The target was a C2 domain-containing protein from Putridiphycobacter roseus, possibly one domain of a longer chain: MFTACQKKGCQTIYAINYSPSAEKQDGSCIYYTKGNISKIELSNFPKMDLNNEPWDADSPADIFIRYTDSMDVVKYQTAELVDVNDVVSWIFPLPIGFNKNEGVVYFKVYEADDFTVESMGIIPLDFDAYMHEANNELNKYPDSIMVSQDEIELKIFVDWTV
The starting binder was an antibody Fv, one heavy and one light variable domain: VH: QVQLQESGGDLVKPGGSLRLSCAASGFTFNYGYSNWVRQAPGKGLEWLSSIWWDGSYINYADSVKGRFTISRDNAKNSLYLQMNSLRAEDTAVYYCARESFEQGIGGELAYWGQGTLVTVSS VL: QSALTQPPSASGSPGQSVTISCTGTSSGGGGLEFMSWYQQHPGKAPKLMIYEVSKRPSGVPDRFSGSKSGNTASLTVSGLQAEDEADYFCSSLAGARRAVFGGGTKLTVL

The two are predicted to dock like this:
């Protein structure tokens, strides 16, 4: 009497332990459902304010980023980087975490001067679009996410976790 | 419960020096700017100085730049203000204050100590 | 001179509503998304009552509300109670996270 021995494993292609040789799904699939932001790079931003004037007449812009959840609750805010002329980055000394199903988050980019803080722009990001439960896309769990809106370009570095 | 406690306020003569301390407790995360703010008797609030949590960014009001030095010791969860060349107009209650990301408040001063009085008088 | 102007005093009777204004100068104009309000009782530290124009920290009663129109922020205290008698300072955020304070308004509950 011959009994075929089916190789069991995770057959879901977007699971982190996907087994292409598995012949039967066994409920062993593991997914990243969380992540931490480790770094943000700002590679482009508007050179002029809403009045078509330089942000700071005496020097280049002093810039910081505010990260909020979908309810506009502040999760993180960087220090100001002074005299920004080139690609700049903020290294996060403690991981800033996010979880699956937390909705769209916002990266708000500000210019600061001696008397005011003005918005340069707001970039939405939905981390769920990069997890297994979004579309079954081949770019799931990328090490970094490029987001752009108008003249602002950010690269968001992510450490995904279970 | 988050608490800030200032100490070191005293009576000093003009030209003297004094060091203020602010001890923080009840924090599990020491992120953000910590600040010194003063209030002269019967007057409003005046921001003096701020320091980023890792010490990498330090700012001063023009009124104290060159005379006051802010510093911090993260191992002791403490903030300091070294005040030199004191003047009569430095007489005030000195507060430490900071942001609260655990309440989702960044930029605004959610936590304040009770203040310590500095009197500069002959 | 402060970049934020407040009336020096305001008053109301218990149960009434009072609004305190805070106006920026032209040199301090711009989108002031970071307007805030602090309450200070005599001999006590300031307490943050409103941040980001209209948001309340946890534990602040909803009878305290904030708004902005143009270059003027407003704090409204409804249902006035005796314990609301205090000084109220508006504040805006400037570069390097520097707090700019108004001169303060003494609220008297009649």
């Amino acid at each position: 009497m011959f009994t075929a021995c089916q190789k069991k494993g995770c057959q879901t292609i977007y699971a982190i332990n996907y087994s292409p040789s598995a012949e039967k799904q066994d409920g062993s699939c593991i997914y990243y459902t969380k992540g931490n932001i480790s770094k943000i790079e700002l590679s482009n931003f508007p050179k002029m304010d809403l009045n078509n004037e330089p942000w700071d007449a005496d020097s280049p812009a002093d810039i910081f980023i505010r990260y909020t959840d979908s309810m506009d609750v502040v999760k993180y805010q960087t220090a100001e980087l002074v005299d920004v002329n080139d690609v700049v980055s903020w290294i996060f000394p403690l991981p800033i975490g996010f979880n699956k199903n937390e909705g769209v988050v916002y990266f708000k980019v500000y210019e600061a001067d001696d008397f005011t803080v003005e918005s340069m722009g707001i970039i939405p990001l939905d981390f769920d679009a990069y997890m297994h439960e979004a579309n079954n896309e081949l770019n799931k769990y990328p090490d970094s996410i490029m987001v752009s809106q108008d003249e602002i370009e950010l690269k968001i570095f992510v450490d995904w976790t279970v | 419960q988050v608490q800030l406690q200032e100490s070191g306020g005293d009576l000093v003569k003009p030209g003297g020096s004094l060091r203020l301390s602010c001890a923080a407790s009840g924090f599990t995360f020491n992120y953000g700017y910590s600040n010194w703010v003063r209030q002269a008797p019967g007057k409003g609030l005046e921001w003096l100085s701020s320091i980023w949590w890792d010490g990498s960014y330090i700012n001063y009001a023009d009124s104290v730049k060159g005379r006051f030095t802010i510093s911090r010791d993260n191992a002791k969860n403490s903030l300091y203000l070294q005040m030199n060349s004191l003047r009569a107009e430095d007489t005030a209650v000195y507060y430490c204050a900071r942001e609260s990301f655990e309440q989702g408040i960044g930029g605004e001063l959610a936590y304040w100590g009770q203040g310590t009085l500095v009197t500069v008088s002959s | 001179q402060s970049a934020l102007t407040q009336p020096p005093s305001a008053s109301g009777s218990p149960g009434q509503s009072v609004t305190i204004s805070c106006t920026g100068t032209s040199s301090g104009g711009g989108g002031l998304e970071f307007m805030s309000w602090y309450q200070q009782h005599p001999g006590k530290a300031p307490k943050l009552m409103i941040y980001e124009v209209s948001k309340r920290p946890s534990g602040v009663p909803d009878r305290f509300s904030g708004s902005k129109s143009g270059n003027t922020a407003s704090l409204t205290v409804s249902g006035l109670q005796a314990e609301d008698e205090a000084d109220y300072f508006c504040s805006s955020l400037a570069g390097a996270r520097r707090a700019v304070f108004g001169g303060g308004t003494k609220l008297t509950v009649l």

Both structures and outcomes here are computer predictions, not measurements; whether any of these designs binds in reality is unknown. Residues are numbered sequentially along each chain, not by an antibody scheme.

The site combined strands and loops of the target. Its middle held Arg66, Tyr76 and Gln77, with Phe64, Tyr110 and Val117 close by. Around them lay a loop from Thr78 to Val82, a greasy stretch from Pro93 to Ile96, and a loop from Asp113 to Thr116. In the starting model, the heavy chain covered Tyr76, Ala79, Leu81, Pro93 and Leu94, mostly with aromatic side chains. The light chain set Phe34 against Arg66, Tyr110 and Val117, and paired Glu52 with Arg66 and Lys55 with Asp72. Each round below changed the current lead, meaning the best design so far.

Round 1 made three heavy-chain changes, Y31F, F101W and G107D. Computed binding went down sharply, and the start remained the current lead. Tyr31 had rested on the target's Tyr76, Phe101 had covered Val74, Tyr76 and Gln77, and Gly107 had only brushed Arg66 and Gln77. The model no longer placed the variant with any confidence, so its new contacts can't be read, nor can the three changes be told apart.

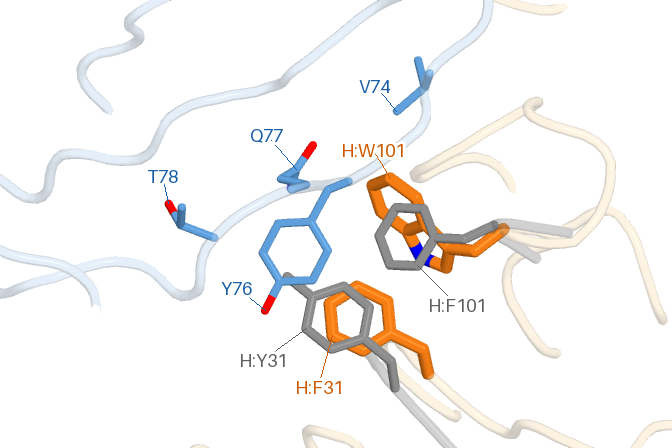
Heavy F101W and Y31F near target Val74, Tyr76, Gln77 and Thr78, with the old side chains in gray, the new ones in orange and the target in blue. Throughout, dashed lines are the polar contacts of just the one model drawn; the description keeps to bonds found in a majority of the models.

Round 2 joined heavy Y31F to light G28D, F34H and E52G. Again computed binding fell a long way, and the lead stood. Two of the light-chain positions had been doing visible work: Phe34 lay on Arg66, Tyr110 and Val117, and Glu52 formed a salt bridge with Arg66. Glycine at 52 has no charge to offer that arginine, a likely part of the loss, though four changes together can't be separated.

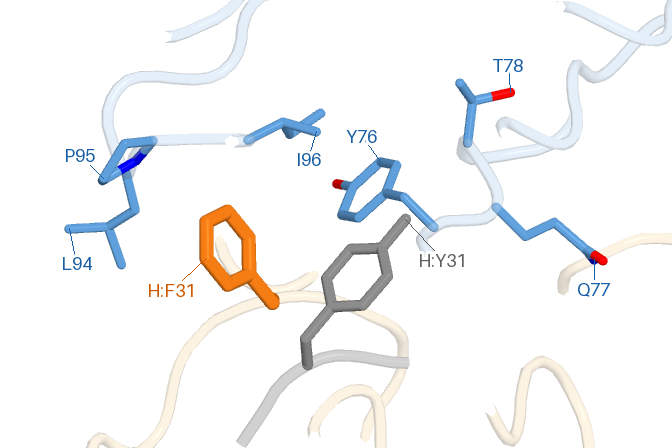
Heavy Y31F beside target Tyr76, Gln77, Thr78, Leu94, Pro95 and Ile96.

In round 3 the changes were heavy Y57W and G104L with light E33Y and G95N. Computed binding dropped heavily, leaving the lead in place. Heavy Tyr57 had sat on Ala79 and Leu81, light Glu33 had hydrogen-bonded to Tyr110, and light Gly95 had joined its backbone to that of Asp113; heavy Gly104 had made only faint contact. With no trustworthy placement for the variant, the contacts don't show which change did the harm.

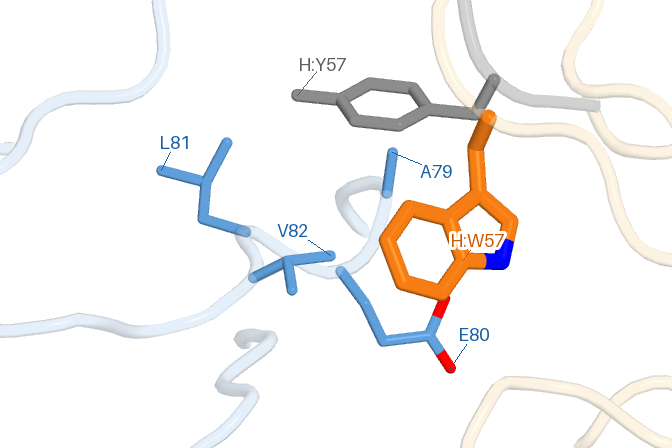
Heavy Y57W, laid onto the earlier design's pose, near target Ala79, Glu80, Leu81 and Val82.

Round 4 tested one change, heavy Y31H. Computed binding stayed about level, so it was not carried forward. Tyr31 had rested on Tyr76, whereas His31 only grazed it. Since losing most of that contact cost nothing noticeable, it probably contributed little to the prediction.

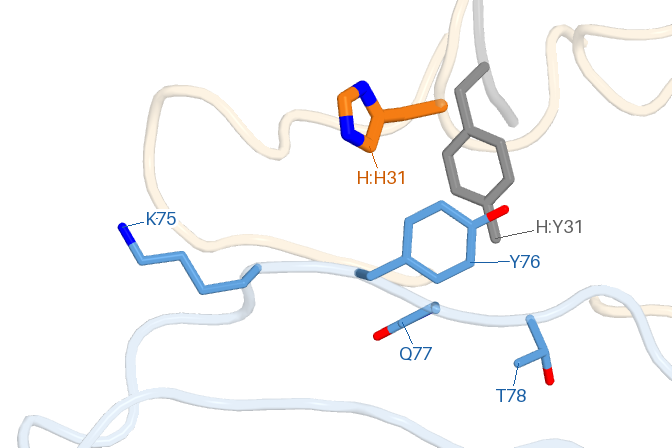
Heavy Y31H beside target Lys75, Tyr76, Gln77 and Thr78.

Heavy Y31L and G106D were combined with light R98N in round 5. Down went computed binding, by a large margin, and the lead was kept. Heavy Gly106 had hydrogen-bonded to Arg66 through its backbone, and the side chain of light Arg98 had reached the backbone of Asp114. The variant had no reliable pose, so the blame can't be assigned among the three.

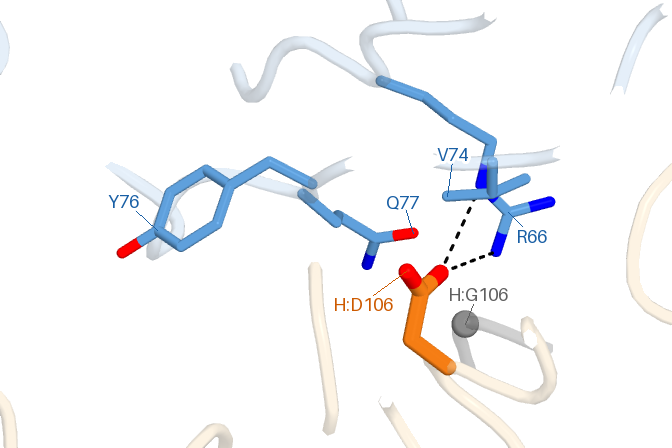
Heavy G106D near target Arg66, Val74, Tyr76 and Gln77.

Round 6 changed a single light-chain residue, S26W. Computed binding went up, and S26W joined the current lead. Ser26, in the first light-chain loop, had no steady contact with the target; Trp26 lay against Phe115. A large aromatic side chain probably suited this exposed aromatic neighbor better than a small polar one.

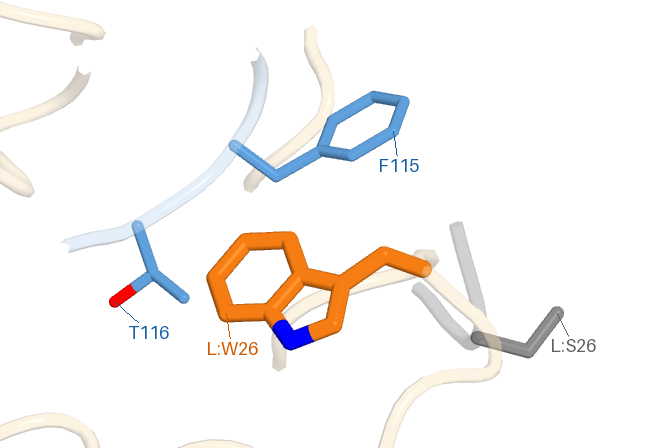
Light S26W near target Phe115 and Thr116, with the old binder laid onto the new pose.

Round 7 returned to heavy position 106 with G106R alone. Computed binding went down steeply, and the change was dropped. The glycine's backbone had been bonded to Arg66, and the arginine variant had no dependable pose. A likely reason is charge: Arg106 would have brought a second positive group close to Arg66.

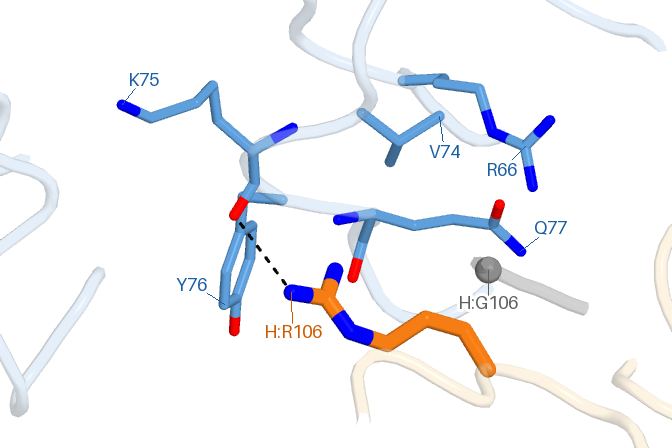
Heavy G106R near target Arg66, Val74, Lys75, Tyr76 and Gln77.

Round 8 isolated light F34H. Computed binding again fell far, so Phe34 stayed. It had been nestled among Phe64, Arg66, Tyr110 and Val117, and the histidine variant lost any confident placement. Histidine is smaller and more polar, which probably suited this largely hydrophobic pocket poorly.

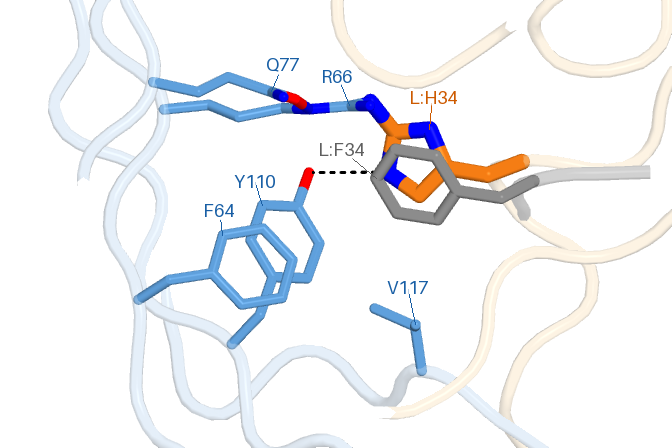
Light F34H among target Phe64, Arg66, Gln77, Tyr110 and Val117.

Heavy G106F was the only change of round 9. Computed binding rose, and G106F was added to the lead. The backbone bond to Arg66 disappeared, but Phe106 now covered Val74, Tyr76 and Gln77, while heavy Phe101 let go of Gln77. The broad, uncharged ring probably repaid the lost bond by burying more of this patch.

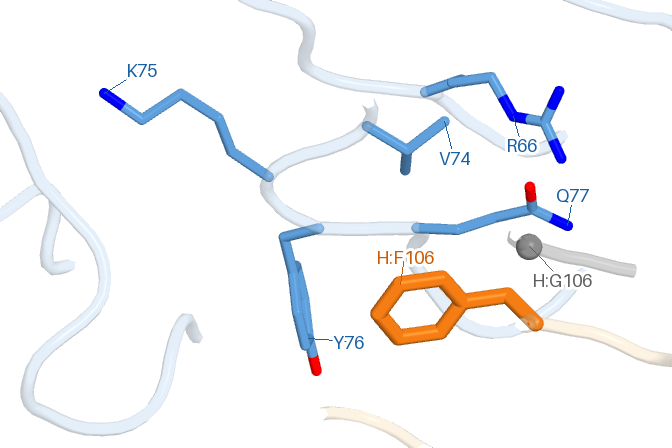
Heavy G106F beside target Arg66, Val74, Lys75, Tyr76 and Gln77.

Round 10 brought heavy Y31I together with light G30E and A94M. Computed binding improved, and all three changes entered the lead. By now heavy Tyr31 touched Pro93; Ile31 reached Tyr76, Pro93 and Ile96. Light Met94 gained Asp114 and Phe115, where Ala94 had made only light contact, and Glu30 lightly met Ser119. The added hydrophobic contact may have helped, but the whole pose shifted and the shares of the three are unknown.

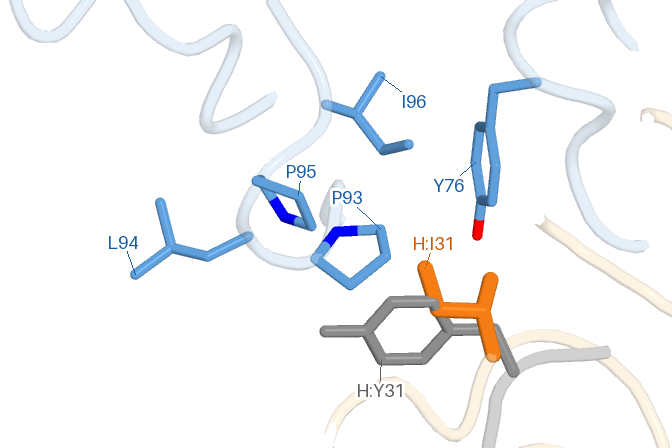
Heavy Y31I near target Tyr76, Pro93, Leu94, Pro95 and Ile96.

Round 11 paired heavy Y33D and F106A with light S27A and L32V. Computed binding went down by a wide margin, and none was kept. Heavy Tyr33 had rested on Ala79, but Asp33 held nothing steadily. Ala106 regained the backbone bond to Arg66 yet lost Lys75 and Tyr76, and light Val32 lost all four residues that Leu32 had touched: Phe64, Arg66, Tyr110 and Val117. Smaller side chains probably left the surface less well covered, though the changes can't be ranked.

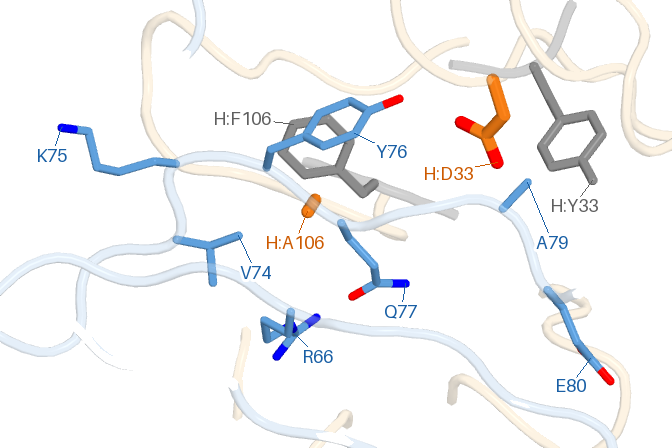
Heavy F106A and Y33D near target Arg66, Val74, Lys75, Tyr76, Gln77, Ala79 and Glu80.

Round 12 was light S27F alone. Computed binding slipped, and Ser27 was retained. The serine had lightly touched residues 113 to 117, and Phe27 did no more than skim Phe115 and Thr116. Elsewhere, heavy Tyr33 lost Ala79 and heavy Trp52 lost Tyr76. The added bulk apparently found no firm partner here.

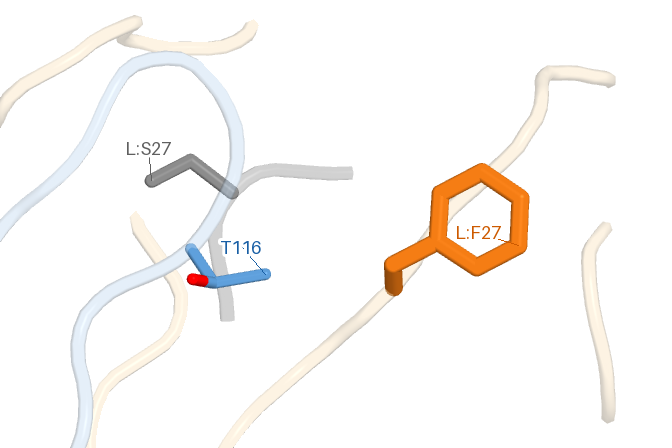
Light S27F beside target Thr116, with the old binder laid onto the new pose.

Round 13 trimmed one light-chain residue, A96G. Computed binding went down, and the lead was unchanged. The backbone bond from position 96 to Glu80 survived, so it doesn't explain the drop. Light Leu32 lost Phe64 and Arg66, and light Thr25 lost Phe115, but how so small a change led there isn't clear from the contacts.

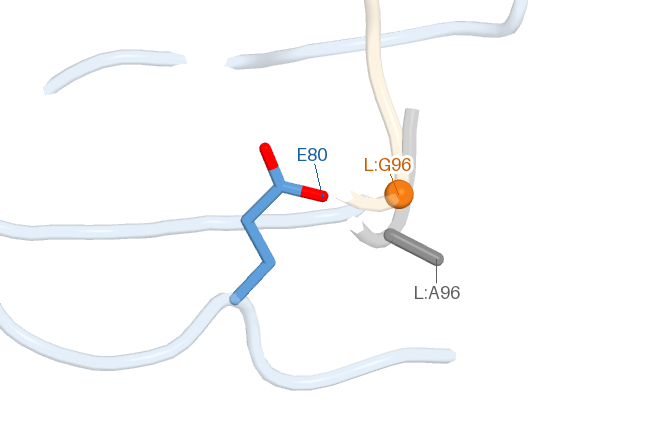
Light A96G beside target Glu80.

Round 14 combined heavy E108Y with light G31V, E52D and L93F. Computed binding climbed, and all four changes were carried forward. Light Val31 met Thr116, and Phe93 settled on Phe64 and Gln77, where Leu93 had only lightly touched Asp114. Asp52 kept the salt bridge to Arg66, while heavy Tyr108 just reached that residue. Wider hydrophobic cover probably helped, but the pose moved and no single change can take the credit.

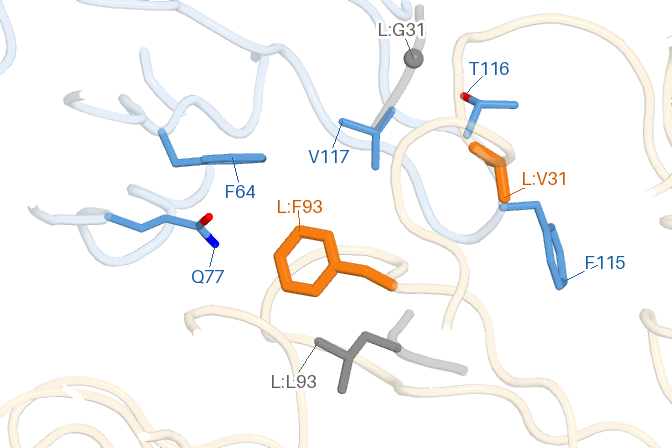
Light L93F and G31V near target Phe64, Gln77, Phe115, Thr116 and Val117.

The round 14 design was the best overall, with computed binding far above the start. It carried heavy Y31I, G106F and E108Y, and light S26W, G30E, G31V, E52D, L93F and A94M: VH: QVQLQESGGDLVKPGGSLRLSCAASGFTFNIGYSNWVRQAPGKGLEWLSSIWWDGSYINYADSVKGRFTISRDNAKNSLYLQMNSLRAEDTAVYYCARESFEQGIFGYLAYWGQGTLVTVSS VL: QSALTQPPSASGSPGQSVTISCTGTWSGGEVLEFMSWYQQHPGKAPKLMIYDVSKRPSGVPDRFSGSKSGNTASLTVSGLQAEDEADYFCSSFMGARRAVFGGGTKLTVL

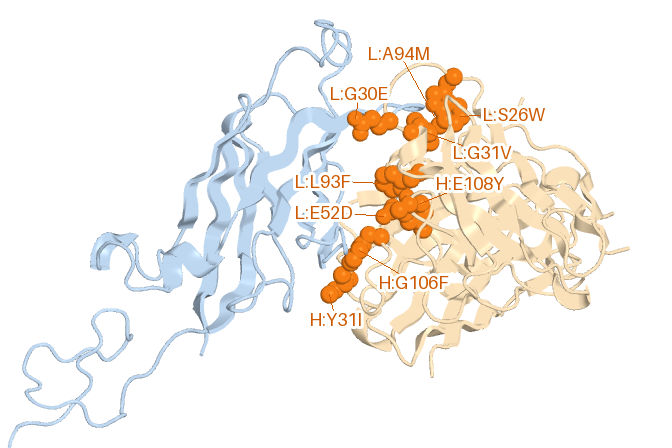
The whole complex, with the target in pale blue, the binder in pale orange and the changed side chains as orange spheres.

The predictions favored a binder that covers this site with hydrophobic, often aromatic, side chains and places a few charges exactly. The clearest evidence comes from single changes. Light position 34 wanted phenylalanine, not histidine, against Arg66, Tyr110 and Val117. Heavy 106 favored phenylalanine over Val74, Tyr76 and Gln77; arginine failed there alone, and aspartate and alanine failed in mixed company. Light 26 gained from tryptophan beside Phe115, yet the same appetite for aromatics didn't extend to neighboring light 27, where serine was better left alone. Light 96 was best kept as alanine.

Other lessons are softer. Heavy 31 tolerated histidine, and isoleucine appeared in a winning group, so tyrosine wasn't essential. Light 93 and 94 accepted larger hydrophobic residues, also in groups. An acid at light 52 facing Arg66 looks worth keeping: aspartate held that salt bridge in a gain, while glycine came with a heavy loss. Light Lys55 facing Asp72 and light Arg97 facing Asp62 made matching charge pairs in the last model, though neither was tested by a change. What to avoid is a positive charge near Arg66, and polar or shrunken side chains where the target offers a greasy surface.